Interviewer: How does a binder cover a mostly helical surface where exposed tyrosines and a tryptophan lie among acidic side chains? That is the problem posed by prophage Lp3 protein 19, a head-to-tail joining protein from Limosilactobacillus.

The target: MEDSNLPEISVDTIKDALRIDGNDDDTLIKGYIDTAKEYVANAVIDGPASEPLTSSRKYRLAVIILVQFWYSNRATDMKQTPYQVRSLIQQLRGKFWQ

The starting nanobody: EVQLLESGGGLVQPGGSLRLSCAASGFTFSKYGMSWVRQAPGKGPEWVSGITSSGSNTYYARSVKGRFTISRDNSKNTLYLQMNSLRAEDTAVYYCARGPFFPGDDDGLSLGRYRGQGTLVTVSS

Designer: Every structure and binding effect here is computed, not measured. Numbering is sequential along each chain, with no antibody scheme. Replacements are always in the binder, and each variant is built on, and compared with, the best design so far.

Interviewer: G33 in CDR1 grazes target E38. Is G33H a predicted gain, loss or neutral change?

Designer: A large loss, with no reliable bound pose. There may be too little room for a ring.

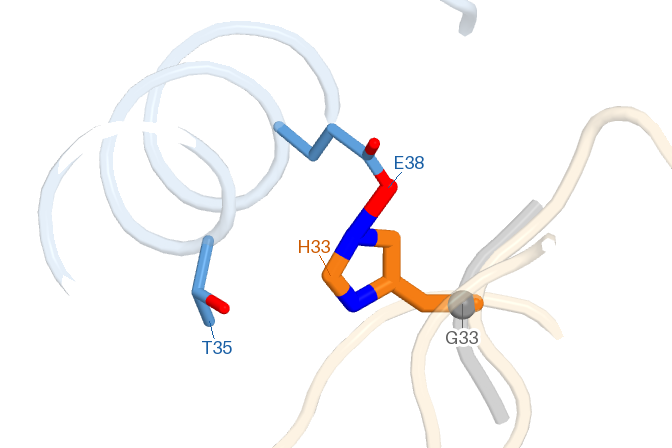
G33H beside target T35 and E38, with the old residue gray, the new orange and the target blue. These views use one predicted model apiece and draw its polar contacts as dashes; the text follows the consensus of the predictions, so the two can differ.

Interviewer: K31 rests on target P48, while CDR3's P103 and D106 brush target M78 and K79, respectively. Rate K31V, P103R and D106K together.

Designer: Very harmful, the prediction says. No convincing pose emerges, so contacts cannot assign blame.

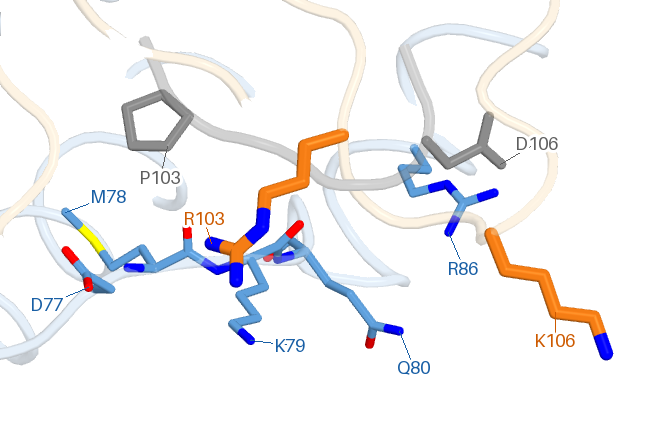
P103R and D106K, overlaid on the earlier pose, near target M78 and K79.

Interviewer: N57 in CDR2 meets target G31. CDR3's R98 and R113 form salt bridges with target D46, and R113 lies against target W97. Will N57T, R98N and R113L loosen binding?

Designer: Yes, predicted binding is far weaker, and the pose uncertain. Removing the positive charges beside that aspartate is a plausible cause, though no replacement is isolated.

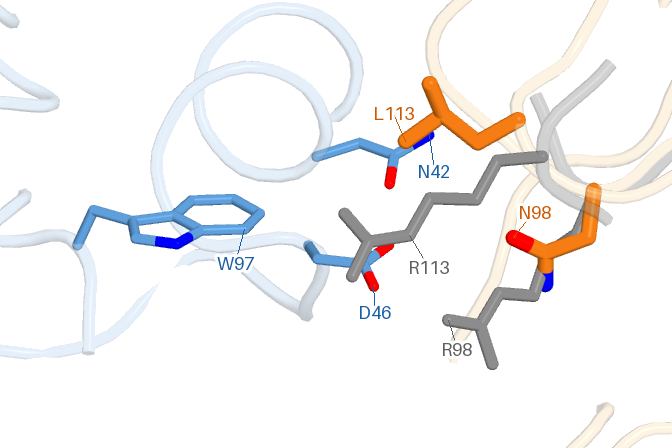
R113L and R98N, overlaid on the earlier pose, near target D46 and W97.

Interviewer: T52 in CDR2 sits against target T35 and E38. True or false: T52I changes predicted binding very little.

Designer: True, so it is not kept. Isoleucine meets the same residues, suggesting the hydroxyl is dispensable. Binder R62 loses a hydrogen bond to target D77.

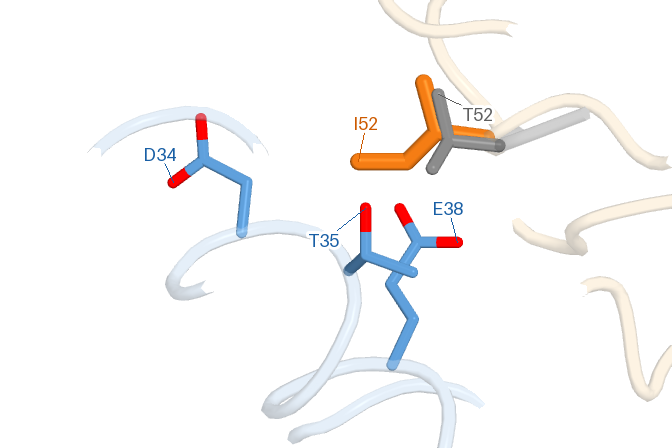
T52I beside target D34, T35 and E38.

Interviewer: T52Y changes that same position, and F101L replaces a CDR3 ring lying on target T35, E38 and Y39. Is this pair predicted to bind better?

Designer: No, far worse, with no dependable pose. Tyrosine may crowd the helix, but the effects cannot be separated.

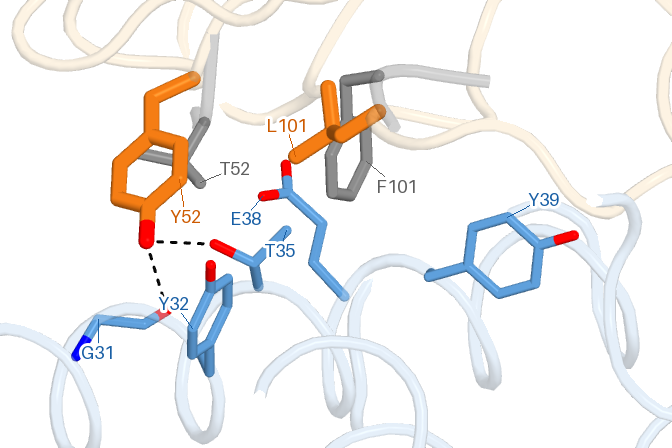
T52Y and F101L near target T35, E38 and Y39.

Interviewer: Binder Y32 covers target G47 and P48, and P103 skims target M78. How would you label Y32T with P103Y?

Designer: A large predicted loss. Without a trustworthy pose, lost ring packing and an altered CDR3 shape are only guesses.

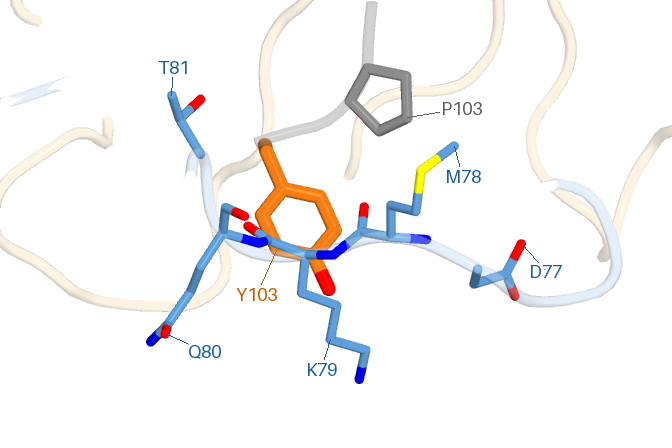
P103Y, overlaid on the earlier pose, near target M78, K79 and Q80.

Interviewer: Rate K31D, T52I and N57Y. On the target, the lysine meets P48, the threonine T35 and E38, and the asparagine G31.

Designer: Beneficial, by prediction, and this becomes the best design so far. D31 stays on target P48, I52 on target T35, and Y57 spreads across target K30, G31 and D34. The ring's wider coverage may help, but only T52I has appeared alone, and it looks neutral.

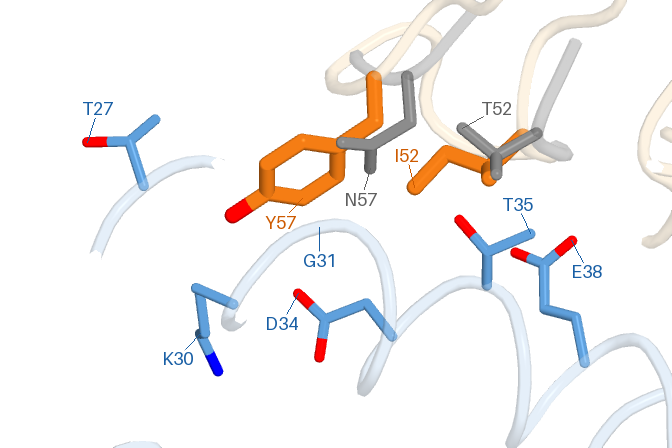
N57Y and T52I near target K30, G31, D34 and T35.

Interviewer: Beside that new ring, binder Y59 contacts target Y32 and T35, hydrogen bonding to T35 and the target G31 backbone. G104 grazes target M78 and K79. Will Y57Q, Y59L and G104D weaken binding?

Designer: Yes, greatly, in the model. Q57 keeps only target G31, L59 keeps only target Y32, and D104 just reaches target Y39 and R86. Lost ring packing and hydrogen bonds probably contribute.

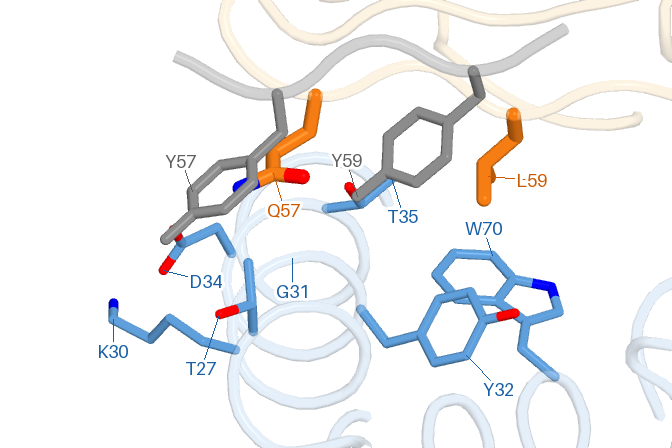
Y57Q and Y59L near target G31, Y32, D34 and T35.

Interviewer: F102 in CDR3 nestles against target Y32 and W70. True or false: F102L with Y59L, replacing that hydrogen-bonding tyrosine, changes little.

Designer: False; predicted binding deteriorates sharply. L59 hardly reaches target Y32, and L102 meets target Y39 and W70. Leucine offers neither a hydroxyl nor a flat face, which may explain it.

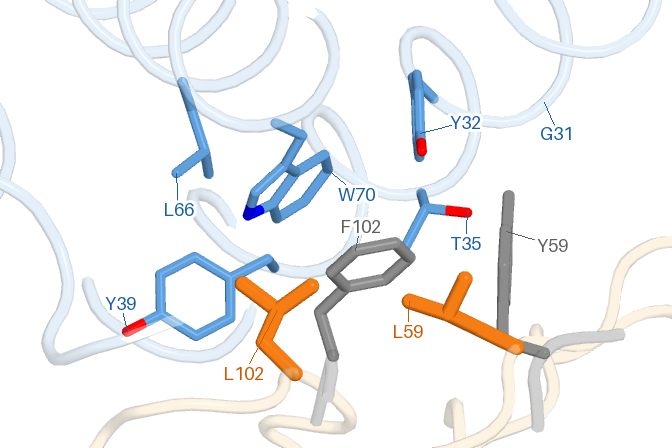
F102L and Y59L near target Y32, T35, Y39 and W70.

Interviewer: Is G33R, at the glycine brushing target E38, predicted to make a better binder?

Designer: No, a far worse one, without a credible pose. Arginine could in principle pair with glutamate, but histidine also fares badly here, so space probably matters more than charge.

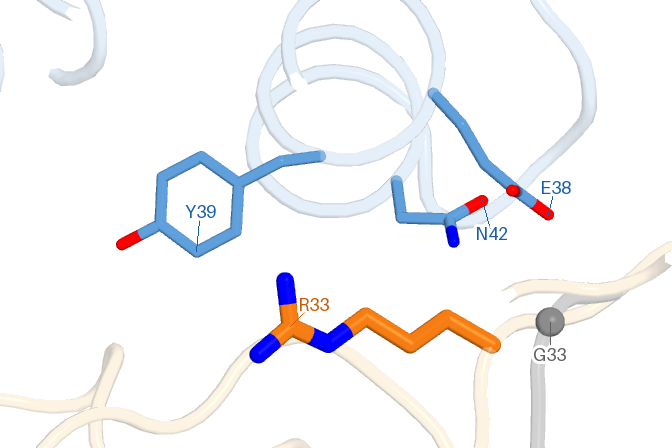
G33R beside target E38, Y39 and N42.

Interviewer: Binder Y32 now lies on target D46 and G47, hydrogen bonding to the D46 backbone. F102 meets target Y32 and W70, and G108 has no stable contact. Label Y32V, F102L and G108L: gain, loss or neutral?

Designer: A large predicted loss. V32 makes only glancing contacts, L102 meets target Y39 and W70, and L108 finds no lasting partner. Giving up both rings likely outweighs a new backbone hydrogen bond from G33 to target N42.

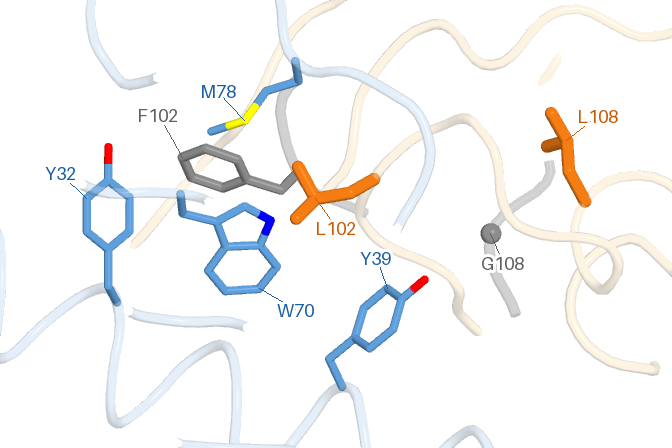
F102L and G108L with target Y32, Y39, W70 and M78.

Interviewer: Binder Y32, R98 and L111 all contact target D46, and L111 also reaches target A43, R93 and W97. Rate Y32N, R98N and L111T.

Designer: Harmful, the model suggests. N32 merely brushes target N42, while N98 and T111 disengage. The smaller polar side chains apparently cannot span this patch.

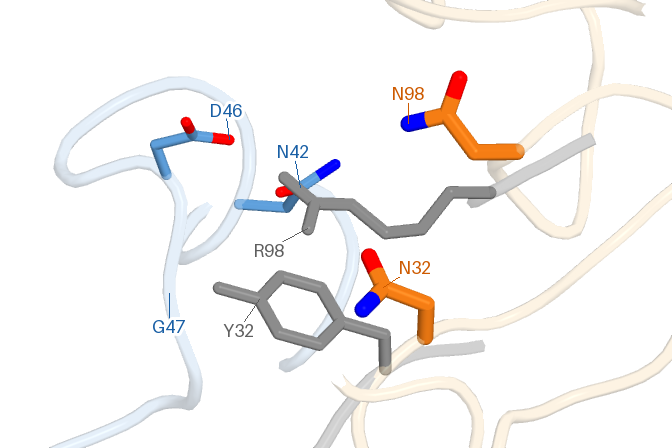
Y32N and R98N near target N42, D46 and G47.

Interviewer: D31 touches target P48, and F102 still sits on target Y32 and W70. Will the target be held less tightly after D31K and F102L?

Designer: Yes, that is the prediction. K31 retains target P48, and L102 again meets target Y39 and W70. The pose shifts, and Y59 loses its hydrogen bond to target G31 and its packing on target Y32. Either replacement could be responsible.

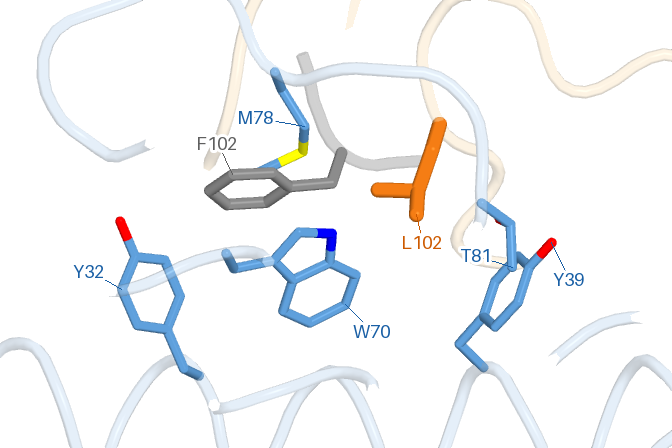
F102L near target Y32, Y39 and W70.

Interviewer: P100 in CDR3 makes no persistent contact. True or false: P100L matters very little.

Designer: False; predicted binding improves, making this the best design so far. L100 settles on target T35 and Y39. The pose shifts, bringing F102 and D105 onto target Y39 and Y59 onto target M78, though some contacts lapse, including D31 with target P48. Leucine probably covers unused nonpolar surface, and removing proline may let the loop adjust.

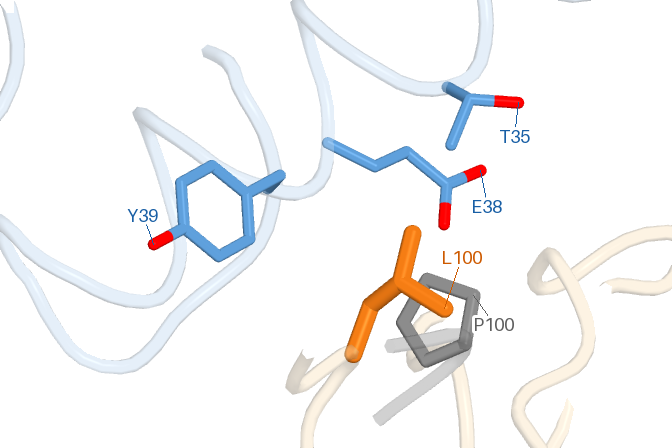
P100L beside target T35, E38 and Y39.

Interviewer: I52 rests on target T35, L100 on target T35 and Y39, and F101 now only skims target N42. Are I52R, L100F and F101N together predicted to bind better?

Designer: No, far worse. Yet R52 forms salt bridges with target D34 and E38, and F100 covers target T35, E38 and Y39, while N101 has no stable partner. These contacts do not explain the loss; crowding or the cost of burying charge might.

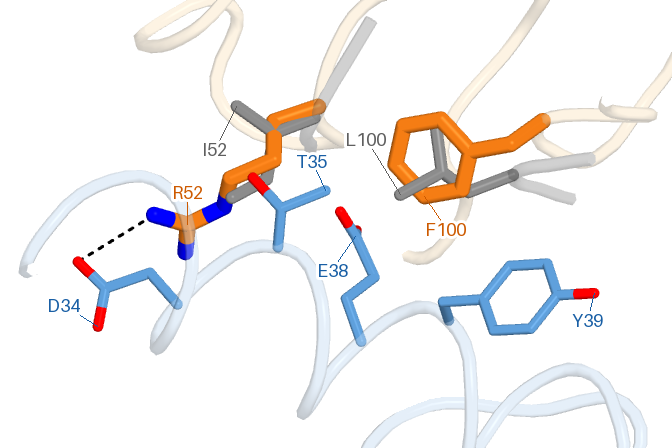
I52R and L100F near target D34, T35, E38 and Y39.

Interviewer: F101L replaces that same lightly engaged ring, and S110G a CDR3 serine grazing target R93. Gain, loss or neutral?

Designer: A predicted gain, and both are kept. Neither new residue holds a target contact, but G33's backbone hydrogen bonds to target E38, D31 regains target P48 as binder Y32 leaves it, and L109 reaches target Q90. The pair may act indirectly, by letting the loops settle.

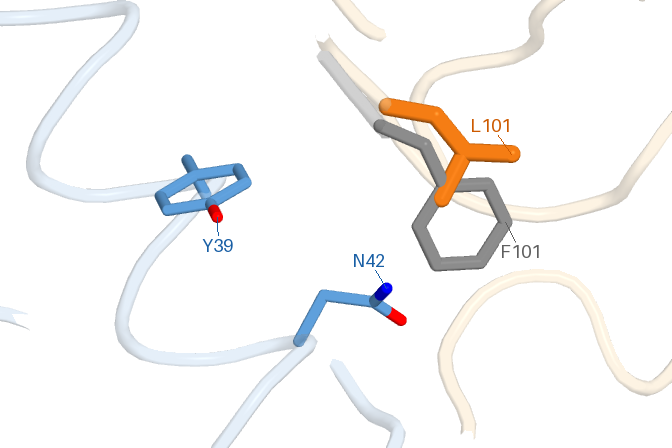
F101L near target Y39 and N42.

Interviewer: Which design is best overall?

Designer: That one, carrying K31D, T52I, N57Y, P100L, F101L and S110G. It is predicted to bind far better than the start, with a confidently modelled interface.

Its sequence: EVQLLESGGGLVQPGGSLRLSCAASGFTFSDYGMSWVRQAPGKGPEWVSGIISSGSYTYYARSVKGRFTISRDNSKNTLYLQMNSLRAEDTAVYYCARGLLFPGDDDGLGLGRYRGQGTLVTVSS

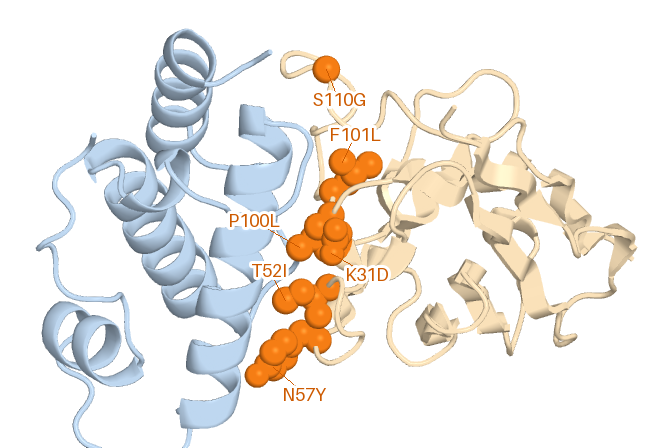
The final complex, target pale blue and binder pale orange, with side chains that differ from the start as orange spheres.

Interviewer: What does this target want from a binder?

Designer: The predictions favor nonpolar coverage with well-placed polar partners. That means binder tyrosines at 57 and 59 along the target helix from G31 to T35, leucine at 100 against target T35, and phenylalanine at 102 among target Y39, W70 and M78. Binder Y32, R98 and R113 surround target D46, S53 and the G33 backbone hydrogen bond to target E38, and L109 and L111 add packing. Only P100L shows a benefit alone; the other preferences rest on combined variants or contacts.

They also favor keeping bulk out of binder position 33, and threonine or isoleucine at 52. The ring at 101 appears dispensable in the final setting, but avoid stripping those at 32, 57, 59 and 102 or the arginines facing target D46, and do not assume that an extra salt bridge will help.